# Fitting a minibinder to a DUF3168 domain protein

An exposed stretch of β-sheet poses a mixed chemical problem. Its edge offers backbone hydrogen bonds, while its face sets greasy methionines among charged side chains, so a partner must cover the nonpolar patches without stranding the polar groups. Here that surface belongs to a DUF3168 domain-containing protein from Bacillota, and the partner is a 74-residue minibinder.

Target sequence: MYDINLELRDILKQIDGVNVCFAYPDNFNKLPAIAYYTLTDKGSMSYDNTVVTNDTTVQIDIYADYPQTCFELSERVYKLLTDNEYYHEMTMDVPNPDDKSIKHKTMRFTKVVERND

Starting binder: SERIKRKLRVILEVMEEYSSPPRARRLRRLRESIQEKTVEEIVSEMKRLFKKFFPGLQAYYEGEKGKKVFMDEN

Folding the sequences together gives this model.
């Protein structure tokens, strides 16, 4: 049984020295942090209806004290996810006008997941 | 291709979320016109708007052959 949330957590935990959490962190006491979040699937059907595939969108948010840390972690996430058949959609710096000491990058990937249930 | 247009739509949606209302309206206009434009036209407009609205910030998507296409190029 395939669970993309378990896969994501296991992949991201290979990165040393990072607080890996589901969704957005409630606080920033443990930086650097990487939050992962999956968006609702859109189903796809084969012509014979024997296999259903879904495009699942994954969001990764990286928070750190320094811009270079965000960059290095984003490159690590990019490689780890693309090596596991996630397709990169975009990466973007996200400004935080309320706390300029926190640097933030957001990334989105998609993965096609086959469901056999 | 439609796959690249999907990536461009996502970038525009994120840019809109972090923009003031006038900037968000301009970005939304472009996003709503994606089906009427070529990928090259959309990328050109996005680079101009990102440079104008988000100077010094980076955004990119992975294009053909794994090439990174940046929205903040000078």

Every structure and binding effect described here is predicted by computation, not measured. Each mutant is built from the incumbent, the best design so far, and compared with it.

## Isoleucine in place of Lys68

Binder Lys68, on the second strand, forms a salt bridge with target Glu75. With isoleucine there, predicted affinity is lower, and the model finds no reliable pose. A hydrocarbon side chain cannot pair with a carboxylate, which probably explains the loss.

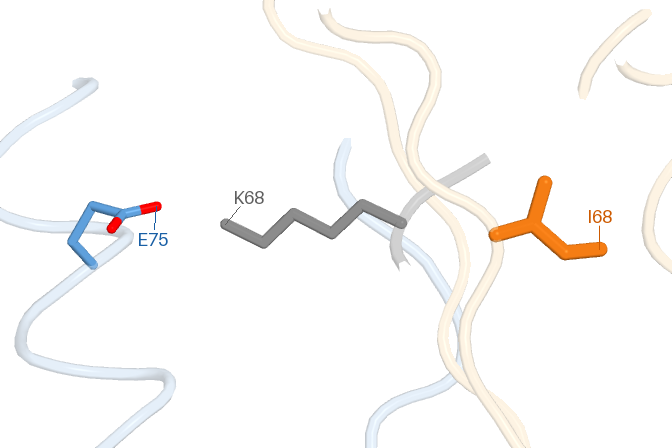
Isoleucine (orange) in place of binder Lys68 (gray), with target Glu75 (blue). In every panel, a dashed line is a polar contact in that particular model; the text counts only contacts that most of the models share.

## Methionine in place of Val10

Val10, on the binder's first helix, rests against target Arg108. The methionine mutant is less likely to bind, by the model. Its placement is uncertain; a long nonpolar chain may be a poor fit beside the arginine.

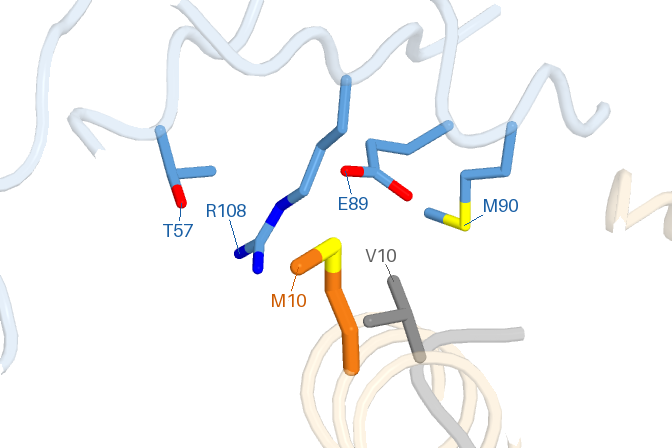
Methionine in place of Val10, with target Thr57, Glu89, Met90 and Arg108.

## Leucine in place of Ala59, lysine in place of Glu62

On the binder's first strand, Ala59 touches target Met92, while Glu62 hydrogen-bonds to target Tyr78 and lies against His88. Replacing both is predicted to impair binding. No dependable pose emerges, and either the added bulk or the reversed charge could be responsible.

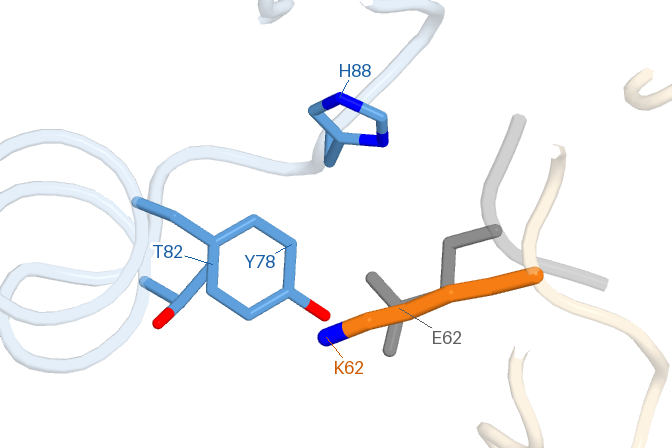
Lysine in place of Glu62, overlaid on the incumbent's pose, with target Tyr78, Thr82 and His88.

## Tryptophan, glutamate, arginine and phenylalanine in place of Leu57, Gln58, Ala59 and Tyr61

The binder's loop residue Leu57 contacts target Asp93 and Pro95, and Gln58 bonds to Asp93 through its backbone. Ala59 meets target Met92, while Tyr61 only grazes target residues 88 to 90. This mutant is inferior by the score and cannot be placed with confidence. Tryptophan and arginine might crowd the strand pairing, though neither is tested alone.

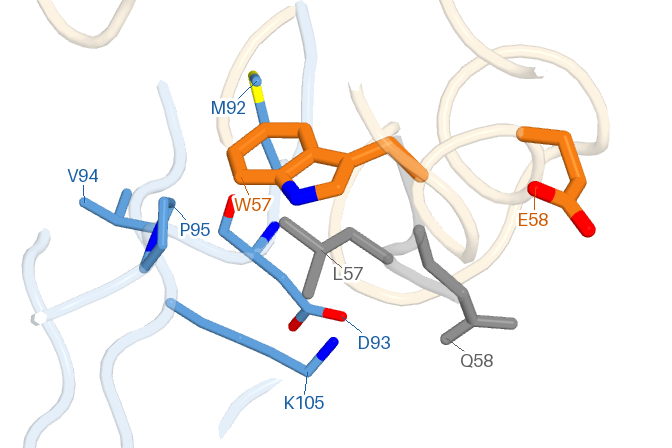
Tryptophan and glutamate in place of Leu57 and Gln58, overlaid on the incumbent's pose, with target Met92 through Pro95 and Lys105.

## Phenylalanine in place of Met15, methionine in place of Phe54

Binder Met15, in the first helix, and Phe54, in a loop, both press on target Met92. Swapping their side chains is expected to reduce affinity, and the binding arrangement is unresolved. The overall composition is unchanged, which suggests that shape matters here as well as hydrophobicity.

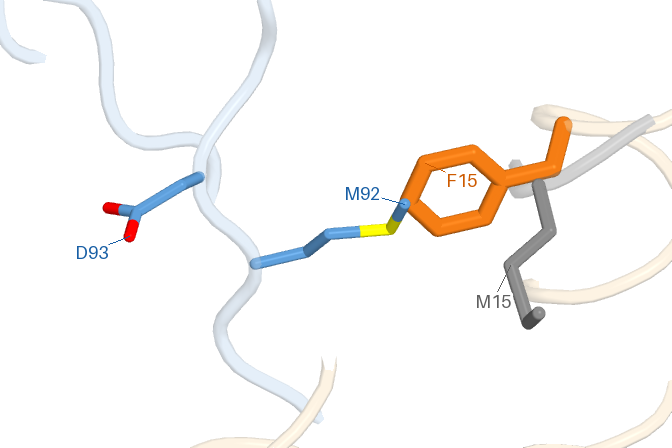
Phenylalanine in place of Met15, overlaid on the incumbent's pose, with target Met92 and Asp93.

## Isoleucine, valine, phenylalanine and asparagine in place of Arg6, Phe54, Leu57 and Ala59

Binder Arg6 hydrogen-bonds to target Thr57 and pairs with Glu89; the other three cover target Met92, Asp93 and Pro95. Predicted affinity falls, with no convincing pose. Losing the salt bridge and reshaping the nonpolar cluster are both plausible causes.

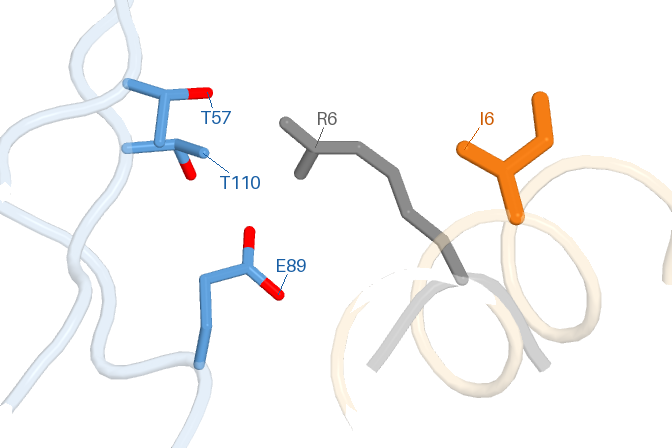
Isoleucine in place of Arg6, overlaid on the incumbent's pose, with target Thr57, Glu89 and Thr110.

## Glutamate in place of Gln35

Gln35, on the binder's second helix, has no lasting contact with the target. The mutant is far more likely to bind, by the model, and becomes the incumbent. Glu35 makes no steady contact either, so the interface does not explain the gain. An effect on the binder's own fold or charge is possible.

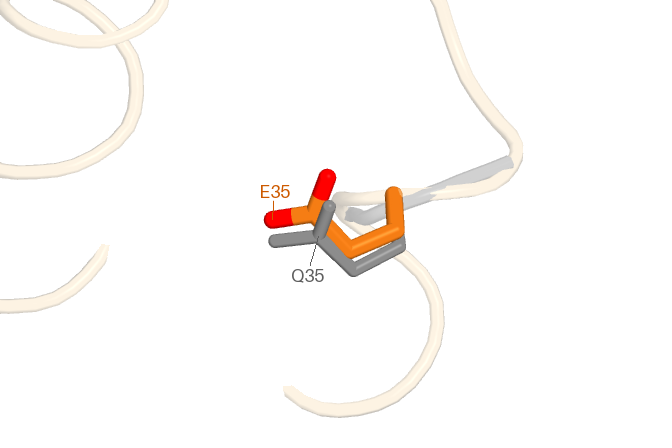
Glutamate in place of Gln35, with no target residue near enough to be drawn.

## Asparagine in place of Val10

In the new incumbent, binder Val10 touches target Met90 as well as Arg108. Asparagine is predicted to impair binding severely, and no trustworthy pose results. Giving up nonpolar contact with Met90 may be costly in this particular background.

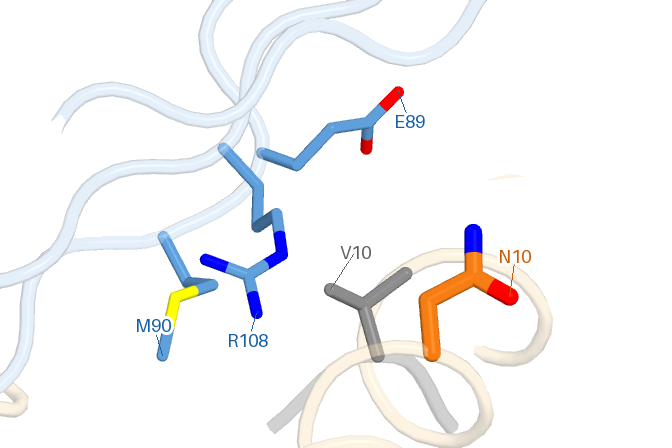
Asparagine in place of Val10, overlaid on the incumbent's pose, with target Glu89, Met90 and Arg108.

## Serine, methionine, histidine and glutamine in place of Lys7, Phe54, Gln58 and Ala59

Binder Lys7 lies along target Tyr87 and Glu89 and hydrogen-bonds to the His88 backbone. Phe54 covers target Met92 and Pro95, Gln58 bonds to Asp93, and Ala59 meets Met92. Predicted affinity is much lower, and the mutant's position is uncertain. Serine is probably too short to stand in for lysine, but the other replacements may also contribute.

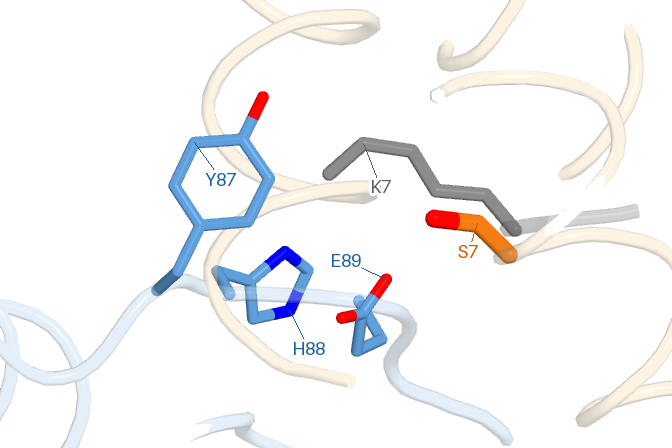
Serine in place of Lys7, overlaid on the incumbent's pose, with target Tyr87, His88 and Glu89.

## Alanine, leucine, leucine and glutamine in place of Val10, Ile11, Met15 and Phe50

Binder Val10 and Ile11 sit on target Met90, while Met15 and the third helix's Phe50 sit on target Met92. The mutant is far inferior by the score.

Both leucines reach target Met92, but Ala10 scarcely meets the target and Gln50 loses steady contact. The binder shifts, giving up its Lys7 hydrogen bond, Phe54 contact with Met92 and Lys68 salt bridge. Thinner packing probably unsettles the wider interface.

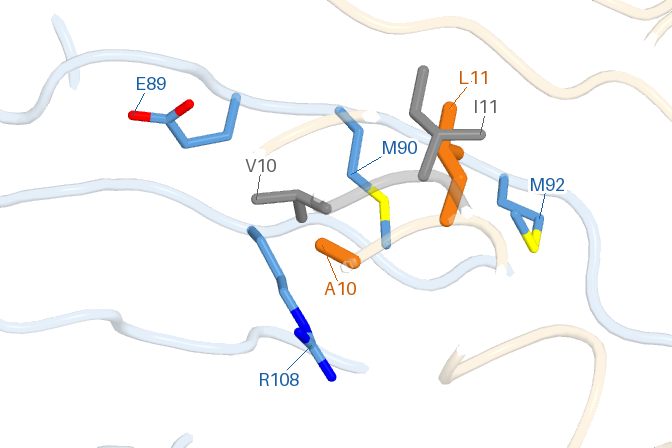
Alanine and leucine in place of Val10 and Ile11, with target Glu89, Met90, Met92 and Arg108.

## Alanine in place of Val10, serine in place of Phe54

Binder Val10 contacts target Met90 and Arg108, and Phe54 covers Met92 and Pro95. Shrinking both is expected to reduce affinity sharply. The model settles on no clear pose, perhaps because too little side chain remains to cover the methionines.

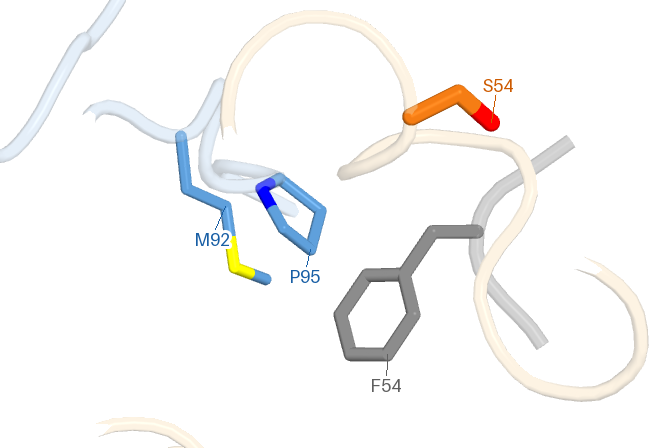
Serine in place of Phe54, overlaid on the incumbent's pose, with target Met92 and Pro95.

## Asparagine in place of Leu57, arginine in place of Tyr60

Binder Leu57 rests on target Asp93 and Pro95. Tyr60 lies against target His88 and Thr91 and hydrogen-bonds to the latter, including backbone to backbone. By the model, this mutant is much less likely to bind, and its pose is unreliable. Trading a leucine and an aromatic ring for polar groups may remove support from the paired strand.

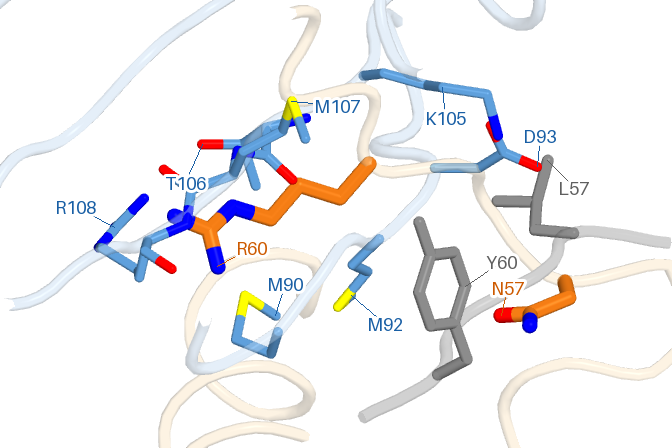
Asparagine and arginine in place of Leu57 and Tyr60, overlaid on the incumbent's pose, with target residues including Met90, Met92, Asp93 and Lys105.

## Glutamate, glutamate, phenylalanine and aspartate in place of Pro21, Gln58, Tyr61 and Gly63

Binder Pro21 and Gly63 have no steady target contacts, Tyr61 only brushes the target, and Gln58 makes backbone bonds with target Asp93. The combination is predicted to improve binding, and all four replacements carry forward.

Glu58 keeps those bonds and adds a salt bridge to target Lys105. Phe61 remains marginal, and Glu21 and Asp63 make no lasting contact. The new ion pair is an attractive explanation, but it is not isolated, and Glu58 and Phe61 also appeared in an earlier mutant that lost.

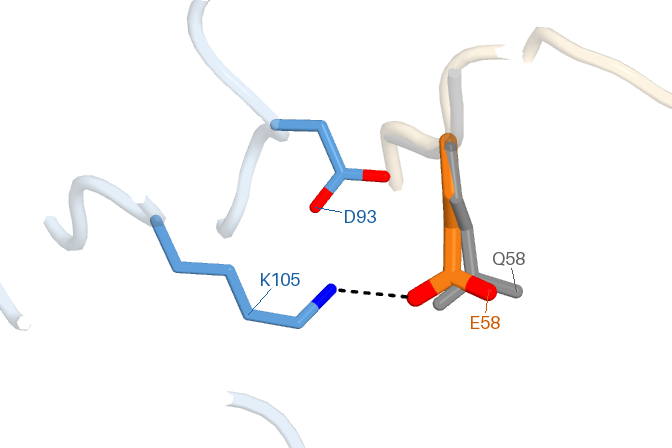
Glutamate in place of Gln58, with target Asp93 and Lys105.

## Leucine in place of Phe54, arginine in place of Ala59

Both binder residues touch target Met92, and Phe54 also reaches Pro95. Predicted affinity drops steeply, leaving no credible pose. Every mutant that enlarges Ala59 has lost, which suggests limited room, although each carried other replacements.

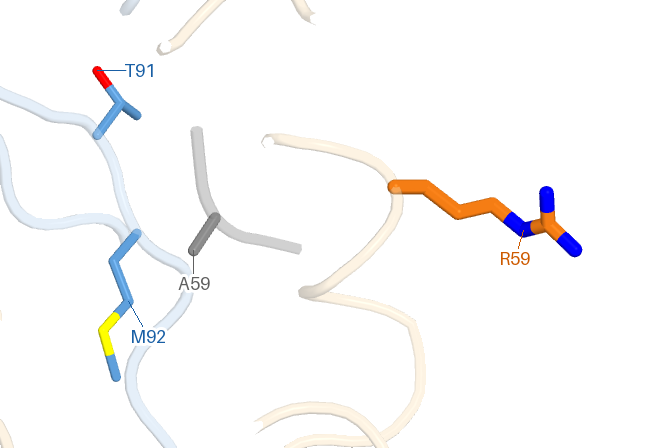
Arginine in place of Ala59, overlaid on the incumbent's pose, with target Thr91 and Met92.

## Valine in place of Phe61, serine in place of Glu62

Binder Phe61 skims target Glu89 and Met90, while Glu62 lies against and hydrogen-bonds to target Tyr78. The score ranks this mutant as greatly inferior.

Val61 now packs against target Met90, and Ser62 hydrogen-bonds to both Tyr78 and His88. Elsewhere, binder Arg6 loses a hydrogen bond to target Thr110. These contacts do not readily explain so large a predicted loss.

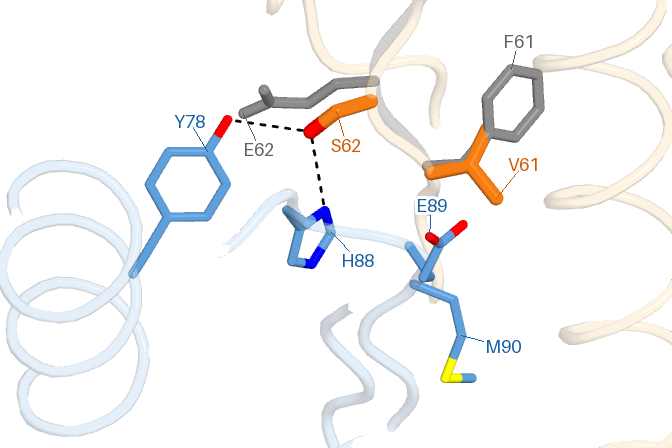
Valine and serine in place of Phe61 and Glu62, with target Tyr78, His88, Glu89 and Met90.

## Asparagine in place of both Val10 and Asp72

Binder Val10 touches target Met90 and Arg108, whereas Asp72, in a loop, has no steady target contact. The pair is expected to enhance affinity, and this mutant takes over as incumbent.

Asn10 hydrogen-bonds to target Glu89 and Arg108, plausibly because an amide can both donate and accept. Binder Glu13 gains a salt bridge with Arg108, and Tyr18 reaches target Pro95; Asn72 makes no lasting contact. Asparagine at position 10 fared badly before, so its value apparently depends on Asn72, the four replacements adopted since, or both.

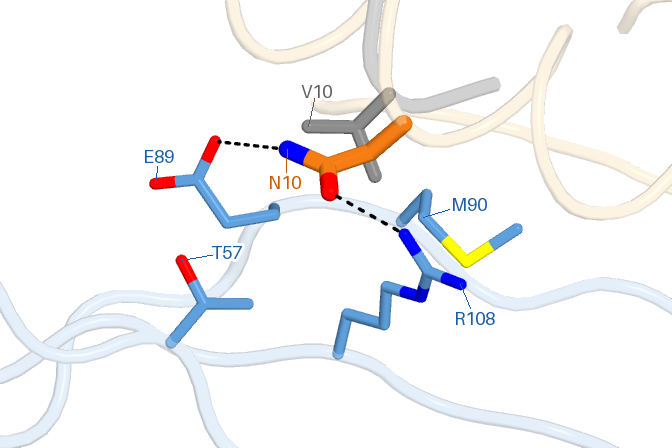
Asparagine in place of Val10, with target Thr57, Glu89, Met90 and Arg108.

## Glutamine in place of Phe50, isoleucine in place of Leu57

Binder Phe50 leans on target Met92, and Leu57 on Asp93 and Pro95. With both replaced, predicted affinity is lower.

Gln50 has no steady contact, and both Ile57 and binder Tyr18 miss target Pro95. Binder Asn10 still touches target Glu89 but loses that hydrogen bond, and Glu58 sits near the like charge of target Asp93. Poorer nonpolar coverage and some repulsion are likely contributors.

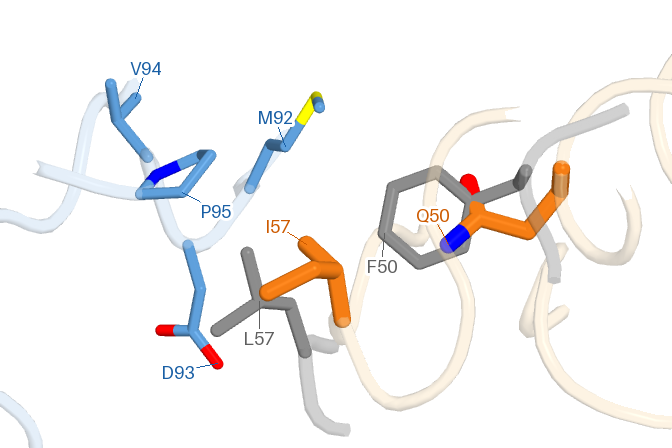
Glutamine and isoleucine in place of Phe50 and Leu57, with target Met92, Asp93, Val94 and Pro95.

## Tyrosine in place of Asn10, tryptophan in place of Leu57

Binder Asn10 bridges target Glu89 and Arg108, while Leu57 contacts Asp93 and Pro95. The two aromatics are predicted to impair binding greatly.

Tyr10 hydrogen-bonds to target Thr57 and merely lies against Glu89 and Arg108, while Trp57 additionally reaches Val94. Binder Lys7 gains a salt bridge with Glu89 and Glu62 touches target His88, but Arg6 no longer packs against Thr110. The added contacts may not make up for the lost amide bonds.

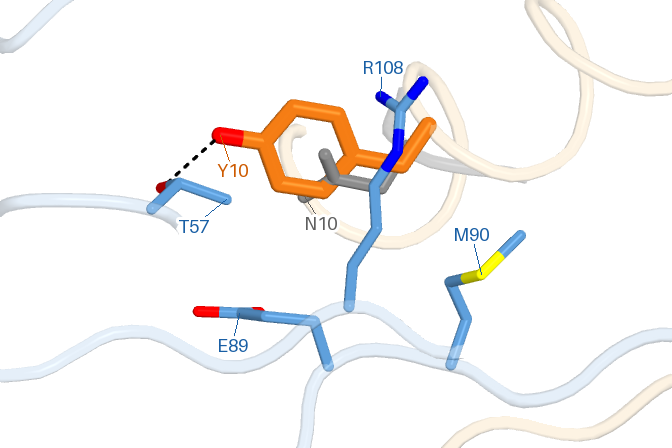
Tyrosine in place of Asn10, with target Thr57, Glu89, Met90 and Arg108.

## What this target wants from a binder

The best design carries Asn10, Glu21, Glu35, Glu58, Phe61, Asp63 and Asn72. It is far superior to the start by the score, and its interface is modelled with confidence.

Final binder: SERIKRKLRNILEVMEEYSSEPRARRLRRLRESIEEKTVEEIVSEMKRLFKKFFPGLEAYFEDEKGKKVFMNEN

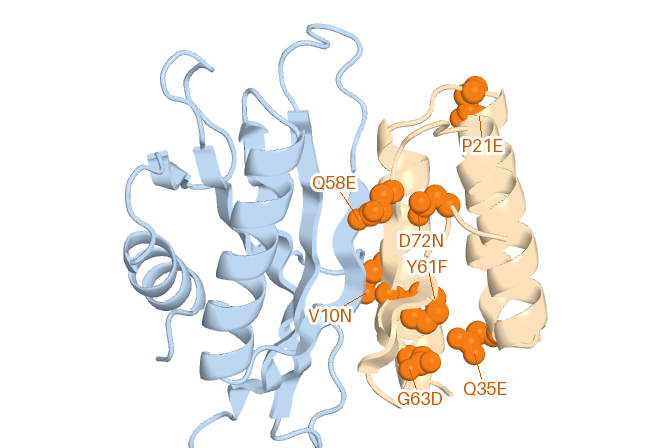
The final complex, with the target pale blue, the binder pale orange and side chains that differ from the start as orange spheres.

The predictions favor a binder strand whose residues 58 and 60 pair with the backbone of target Asp93 and Thr91. Beside it, they favor a fitted nonpolar cover for target Met90, Met92, Val94 and Pro95: binder Ile11, Val14, Met15 and Tyr18 from the first helix, phenylalanines at 50 and 54, leucine at 57 and a small alanine at 59.

Around this core, the favored side chains complement their neighbors. Binder Arg6 pairs with target Asp55 and Glu89, Glu13 with Arg108, Glu58 with Lys105, and Lys68 with Glu75. Binder Lys7 reaches the target's His88 backbone, Tyr60 lies against His88 and Thr91, and Glu62 bonds to Tyr78. Position 10 takes a compact residue, with asparagine favored only in the later background. Glutamate is favored at 35, although it makes no steady contact.

The predictions discourage removing the Lys68 charge, stripping nonpolar cover from target Met92, and adding bulk at binder positions 10, 57 or 59. Most of that evidence comes from combined replacements, so it applies more firmly to regions than to single residues.